# Designing a minibinder against an Alteromonadales exonuclease domain-containing protein

The target is an exonuclease domain-containing protein from Alteromonadales: MKIFDPRFYGNLNSSNFDVTGKLITIDIESSGISKNGYPIEVGWYSKDSTGSFLIKPEPDWLENGFWCKYAESHVHGITKKMLLRKGIDVVSAANMLNEVLGDSVVVCDVVEFDGTWLTQLFAKANVNPSFKLIGHIELIDFKKRTGCHLIKSFSELQNTVNKTHRAQDDAKQLHENMLKVTEHIA

The starting binder is: MSLKDIEEILLANFKEFVKKNGDTSIDKFVDYFQKFGFTDEEKQKRTKKLIKNIFKKVKKERK

Structure prediction before any mutation:
Amino acid sequence: MKIFDPRFYGNLNSSNFDVTGKLITIDIESSGISKNGYPIEVGWYSKDSTGSFLIKPEPDWLENGFWCKYAESHVHGITKKMLLRKGIDVVSAANMLNEVLGDSVVVCDVVEFDGTWLTQLFAKANVNPSFKLIGHIELIDFKKRTGCHLIKSFSELQNTVNKTHRAQDDAKQLHENMLKVTEHIA
Amino acid sequence: MSLKDIEEILLANFKEFVKKNGDTSIDKFVDYFQKFGFTDEEKQKRTKKLIKNIFKKVKKERK
Repeated sequence: MKIFDPRFYGNLNSSNFDVTGKLITIDIESSGISKNGYPIEVGWYSKDSTGSFLIKPEPDWLENGFWCKYAESHVHGITKKMLLRKGIDVVSAANMLNEVLGDSVVVCDVVEFDGTWLTQLFAKANVNPSFKLIGHIELIDFKKRTGCHLIKSFSELQNTVNKTHRAQDDAKQLHENMLKVTEHIA
Repeated sequence: MSLKDIEEILLANFKEFVKKNGDTSIDKFVDYFQKFGFTDEEKQKRTKKLIKNIFKKVKKERK
């Protein structure tokens, strides 16, 4: 099974990105940054749809996975107990993402990490993703090549938040930042 | 997780790695925590480079 096809990211052209006029962002929280980390929460945001869910850990993730206490305490605030109580199974999670995202191009903050966690989710579910994933850097580079003037530094916008964030709120913030950064000056 | 959150977590993980293993390098830490997201060798190399650049950025900003 092909879980994610990374050939799409970095392969934008002027006709592909804004063909629908929609920007959809996604954010993933993980148990920790490690080869044994696993996804624990997904959130998305667009003009038409927003939502989130916790992911019930698979048994092998609970038994053999990496849980970073620093990430729990300082970043996401999600406990294993919350995942077991409120999380949905990986098949339901993957199918819901395919339903809400369709065949769109979805933007994340750092494709190397968000892509990793989405790959783990869809692999465990044995479901093929219907959407494509790119990072915000790829979108910014695409906009520069097509003549857009960037009006704000993306890093400056990201530095305005000091609170622990959940995936839906972070997806919304990324969405707002991408709109601000890529606005065209007439 | 935002890029800033990732930077914080990586720094914390590196500090714990140094405590457990003594005087060590970022290259050894990256080799220990490799294989994020992509299974092919080229993508793994890209991830290692990204992590190294994050540590360079954090070191510069803390001066």

All structures and binding outcomes here are computed predictions, not measurements.

1. The first step makes A12V and Q34I. Binder A12, in helix 1, rests on target Y70, while binder Q34, in helix 2, has no lasting target contact. How does this variant fare against the starting design? It is predicted to bind better and becomes the reference, the design that the next step builds on. V12 still meets Y70, I34 makes no lasting contact, and binder I51 gains contact with target F113. Valine may cover the tyrosine ring better than alanine, though either substitution could be responsible.

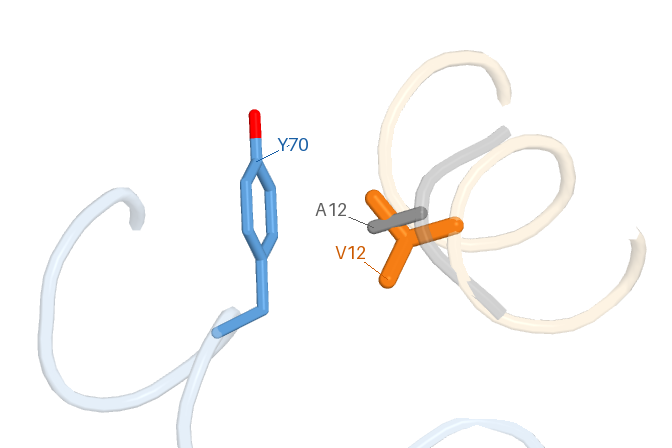
A12V beside target Y70, with the old side chain gray, the new one orange and target residues blue. Only one of the repeated predictions is pictured each time, with dashes for its possible hydrogen bonds; some don't hold up in repeat predictions, and the text doesn't count them.

2. Next come L3S and E8Q, both in helix 1. Binder L3 lies against target V110 and hydrogen-bonds through its backbone to target D109; binder E8 grazes target Y70. Where does this variant stand in predicted binding? Behind the reference, which is kept. S3 retains the backbone bond and adds a hydrogen bond to target Q158, and Q8 settles against Y70. These gains may not repay the lost nonpolar contact with V110.

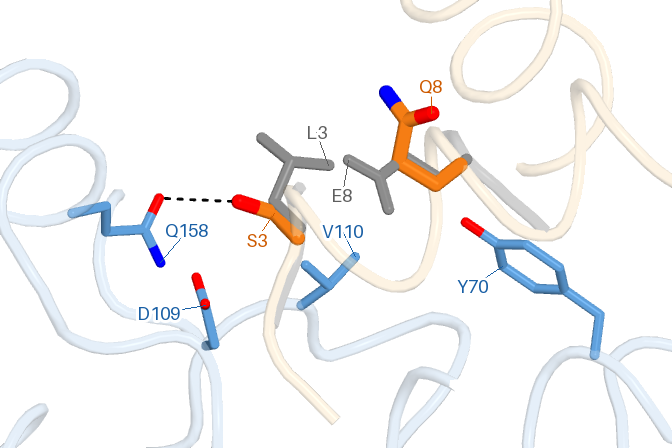
L3S and E8Q with target Y70, D109, V110 and Q158.

3. Binder S2, in the opening loop, brushes target D27 and D109, and binder I51, in helix 3, leans on target F113. Do S2T and I51T help, hurt or change nothing? They hurt predicted binding and are dropped. T2 skims target D109 and D170, while T51 hardly reaches F113, although binder T47 now meets it. A smaller, more polar side chain probably suits that aromatic ring less well.

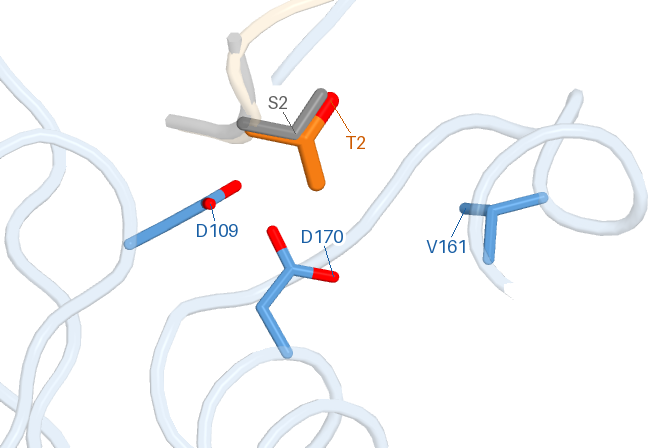
S2T with target D109, V161 and D170.

4. This step pairs M1K with F33I. Binder M1 hydrogen-bonds through its backbone to target D27, I28 and E29, and nestles against target S30, I33, V75 and W117. Binder F33, in helix 2, rests on target I33 and S34. Is the variant worth pursuing? No, it is predicted to bind far worse. K1 forms a salt bridge with E29 and hydrogen bonds with S30 but gives up methionine's packing, and the new isoleucine only grazes the target. Despite the nearby acids, the site seems to favor a nonpolar side chain, though F33I may share the cost.

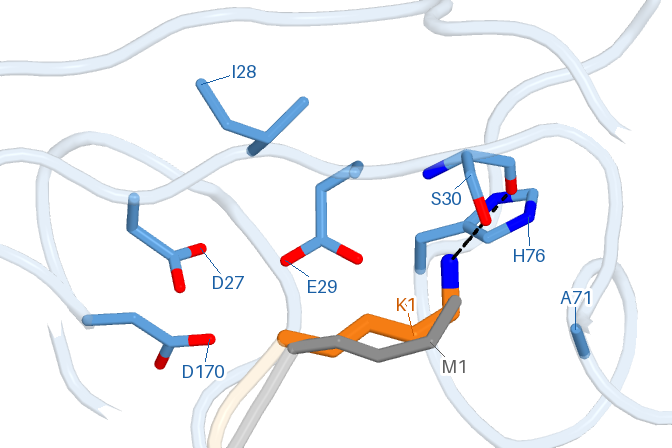
M1K among target D27, I28, E29, S30 and D170.

5. Now take L3A and F36Y. Binder L3 contacts target D109 and V110, and binder F36, in the loop after helix 2, lies against target K35. Would you agree that this variant beats the reference? The prediction disagrees: it binds worse and is set aside. Y36 keeps the K35 contact, while A3 keeps its backbone bond but loses V110. As with serine, shortening position 3 is a plausible cause.

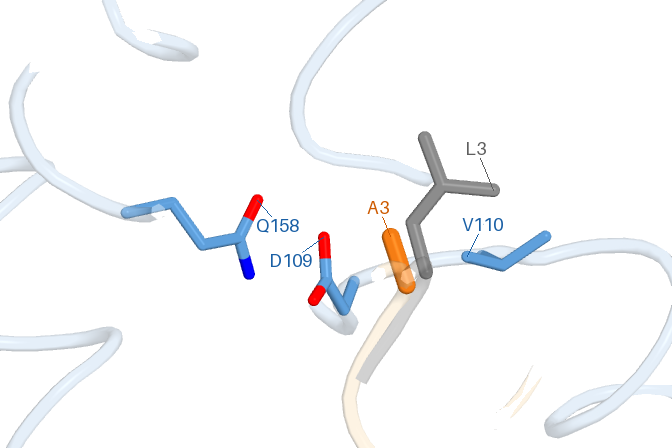
L3A with target D109, V110 and Q158.

6. M1H and I6W alter two neighboring sites. Binder M1 sits against target S30, I33, V75 and W117, and binder I6, in helix 1, meets target I33, V110 and F113. How does the pair compare with the reference? It fares far worse in the prediction and is discarded. No reliable bound arrangement emerges, so the new contacts are unknown. Two rigid rings may fit poorly where methionine and isoleucine sat.

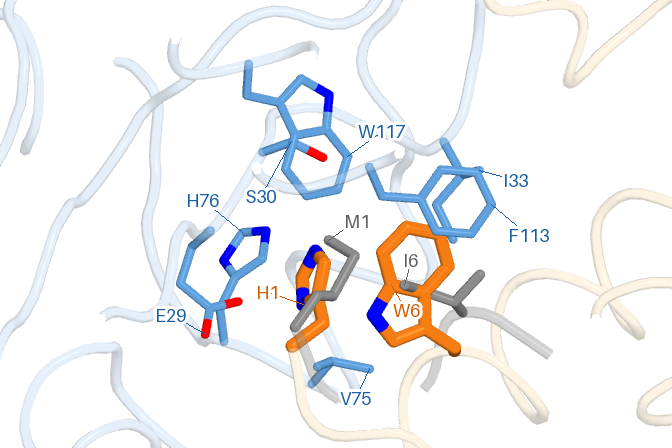
M1H and I6W with target E29, I33, V75, F113 and W117.

7. Binder L10, in helix 1, and binder F33 both press on target I33, and F33 also meets target S34. Where do L10T and F33T leave the design? Behind the reference in modelled binding, so neither is kept. T10 scarcely reaches I33, T33 trades side-chain packing for a backbone hydrogen bond with target K35, and binder M1 loses its contacts with target E29 and I33. Thinner nonpolar cover around target I33 is a likely reason.

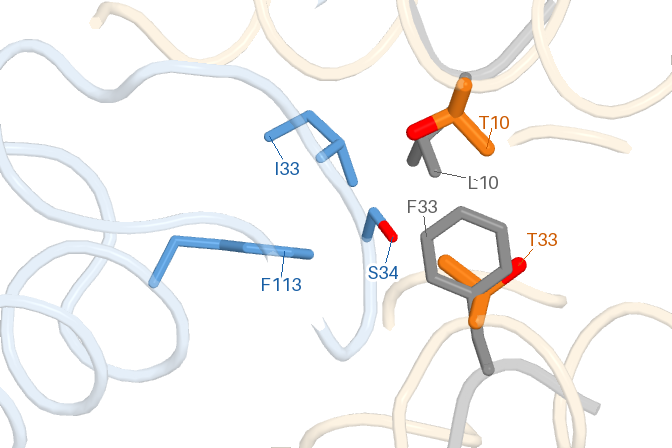
F33T and L10T with target I33, S34 and F113.

8. The substitutions are L3H and I51F, where the binder's leucine meets target V110 and its isoleucine meets target F113. Are they helpful, harmful or neutral? They are predicted to be very harmful, and the reference stays. H3 preserves leucine's contacts, but F51 only brushes F113. Binder I9, F33 and L50 also lose contact with target Y70, S34 and E112, respectively. These scattered losses suggest that one or both rings disturb the overall fit.

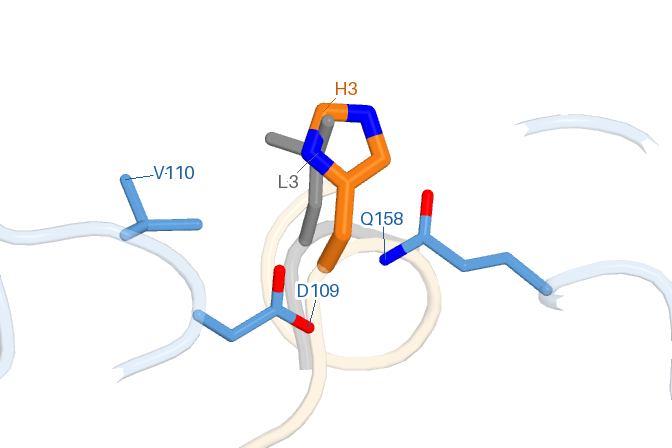
L3H with target D109, V110 and Q158.

9. This step combines Y32K with F36Y. Binder Y32, in helix 2, has no persistent target contact, and binder F36 rests on target K35. Is this pair worth pursuing? Yes, it is predicted to bind better and becomes the reference. K32 grazes target K35, and Y36 grazes target T116. Binder D31 and G37 gain backbone hydrogen bonds to those two residues, respectively, and binder F33 reaches target F66. This stretch may now sit better on the target. F36Y also appeared in step 5, but neither step isolates its effect.

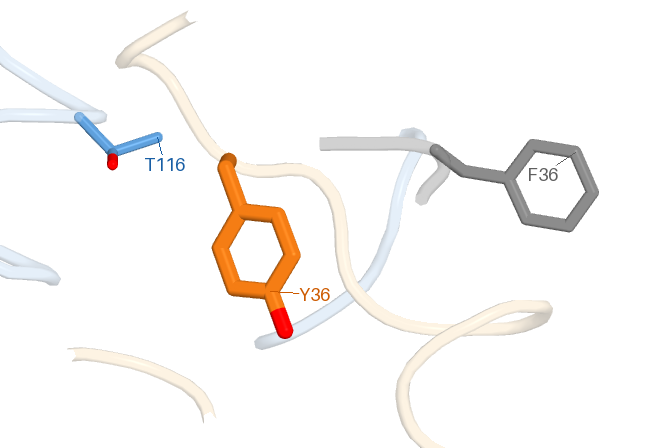
F36Y near target T116, with the old binder overlaid on the new pose.

10. Consider I9V and T39N. Binder I9, in helix 1, touches target I33, Y70, A71 and V75, while binder T39, in a loop, brushes target M1. The claim is that this variant is the better binder: do you agree? The prediction agrees, and it becomes the reference. V9 keeps only I33 and Y70, and N39 has no lasting contact. Binder I6 now reaches target W117, and binder F33 and I34 gain backbone hydrogen bonds to target S34 and K35, while binder N13, D31 and G37 lose hydrogen bonds. The smaller valine may let the binder reseat, but the contacts do not clearly explain the gain.

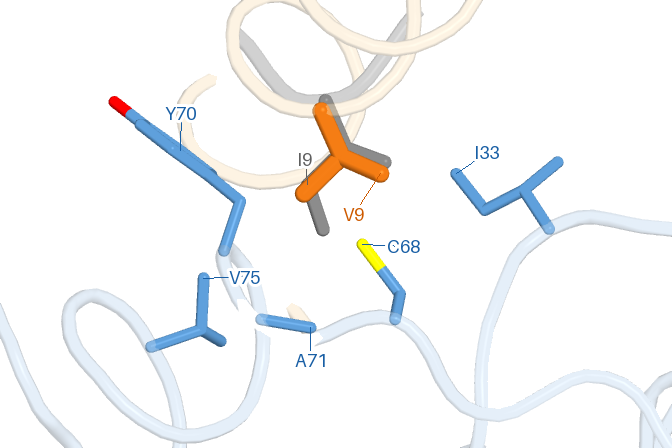
I9V with target I33, Y70, A71 and V75.

11. R46E and L50Q both fall in helix 3. Binder R46 forms salt bridges with target E112 and E138, and binder L50 lies across target E112 and F113. How does the variant fare? Its predicted binding is far worse, and it is dropped. E46 makes no lasting contact, and Q50 just skims E112. The likely reasons are a negative charge facing two glutamates and a polar amide replacing the leucine beside F113.

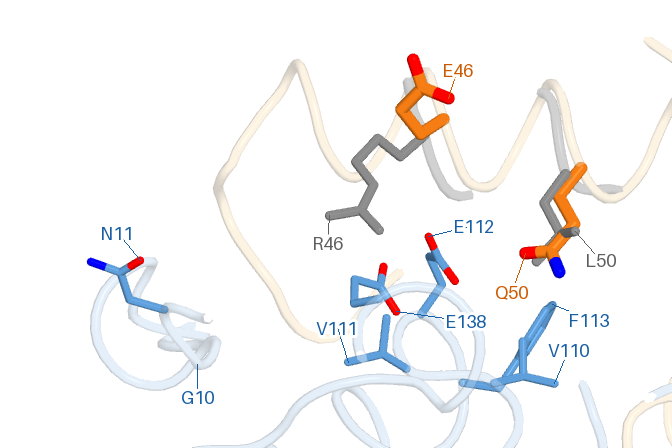
R46E and L50Q with target E112, F113 and E138.

12. Next are D5P and I51L. Binder D5, in helix 1, touches target V75 and sits near the similarly charged target D170; binder I51 rests on target F113. Where does this variant stand? Far behind the reference in predicted binding, so it is not kept. The model finds no dependable placement for it. Proline removes a possible repulsion, but it cannot donate a backbone hydrogen bond and may distort the helix. Leucine's different branching could also matter.

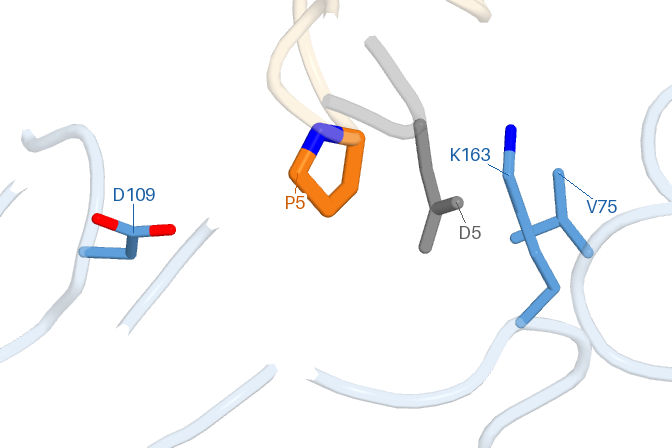
D5P near target V75, D109 and K163, with the variant overlaid on the earlier design's pose.

13. Binder I34 now touches target I33 and shares a backbone hydrogen bond with target K35, while binder I51 meets target F113. Do I34V and I51R help, hurt or make no difference? They hurt predicted binding badly and are discarded. The binder shifts, neither new residue holds a contact, and binder I6 and V9 lose target W117 and Y70. Every replacement of I51 has fared worse, suggesting that both its shape and its nonpolar character matter, although none was tested alone.

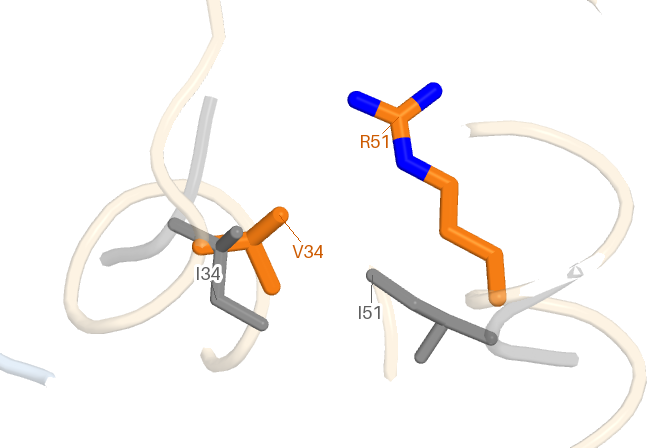
I34V and I51R, with the old binder overlaid on the new pose and no target residue near enough to draw.

14. This step makes V12M and K35Q. Binder V12 rests on target Y70, and the binder's loop residue K35 lies against the target's own K35. Is the variant worth pursuing? No, it is expected to bind far worse. Both new residues keep those partners, so their direct contacts do not explain the drop. Binder K32 and F33 lose backbone bonds to target K35 and S34, and binder I6 loses target W117, hinting at a poorer fit overall.

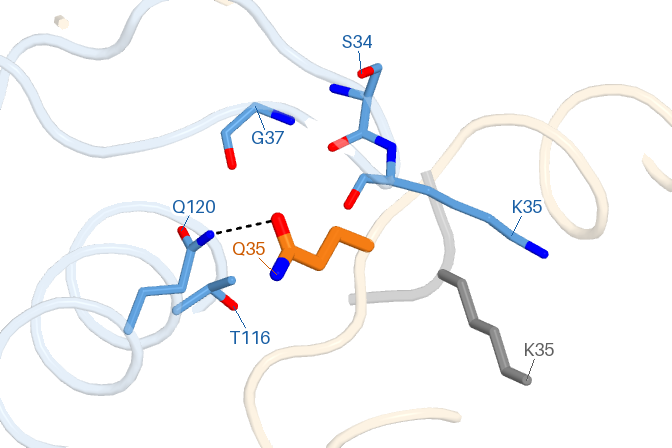
K35Q with target S34, K35, T116 and Q120.

15. Binder K32 hydrogen-bonds through its backbone to target K35, and binder L50 covers target E112 and F113. Would you agree that K32N with L50G improves on the reference? The prediction disagrees: it binds far worse, and the reference stays. N32 only grazes K35, G50 holds no contact, and binder M1, I6 and I34 each lose an interaction. Glycine removes the packing side chain and may loosen helix 3, though K32N could contribute.

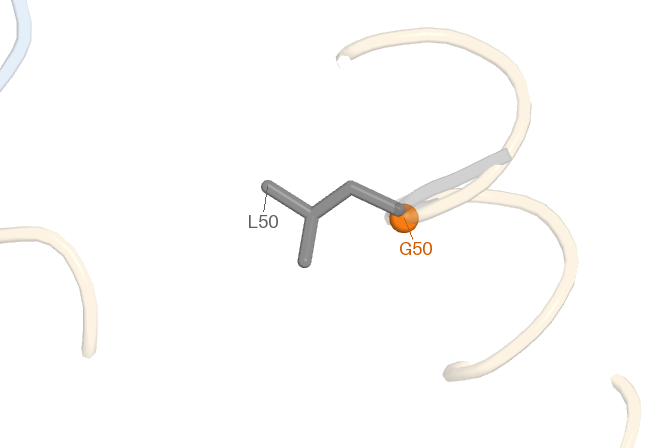
L50G, with the old binder overlaid on the new pose and no target residue near enough to draw.

The best design comes from step 10. It carries I9V, A12V, Y32K, Q34I, F36Y and T39N, and is predicted to bind far better than the start.

Its sequence is: MSLKDIEEVLLVNFKEFVKKNGDTSIDKFVDKFIKYGFNDEEKQKRTKKLIKNIFKKVKKERK

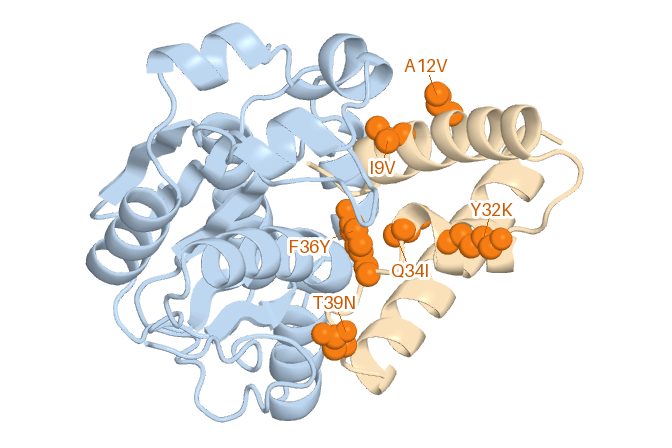
The final complex, with the target pale blue, the binder pale orange and side chains that differ from the start as orange spheres.

Because the substitutions came in pairs, preferences at single positions are inferences. The predictions favor nonpolar cover over target I33, V75, V110, F113 and W117, supplied by binder M1, L3, I6, L10, L50 and I51, with compact valines at binder positions 9 and 12 against target Y70. They favor aromatic residues at binder positions 33 and 36: in the final model, F33 meets target F66, and Y36 lies against target I33, F113 and W117 while hydrogen-bonding to S34 and W117.

The favored polar contacts are a positive R46 on the binder facing target E112 and E138, backbone bonds from binder M1 and L3 to target D27–E29 and D109, and backbone bonds from binder residues 32–34 to target S34 and K35. The predictions argue against trading nonpolar packing for small or polar side chains, putting rings at binder positions 1, 3, 6 or 51, reversing the charge at 46, and placing proline or glycine in the contacting helices.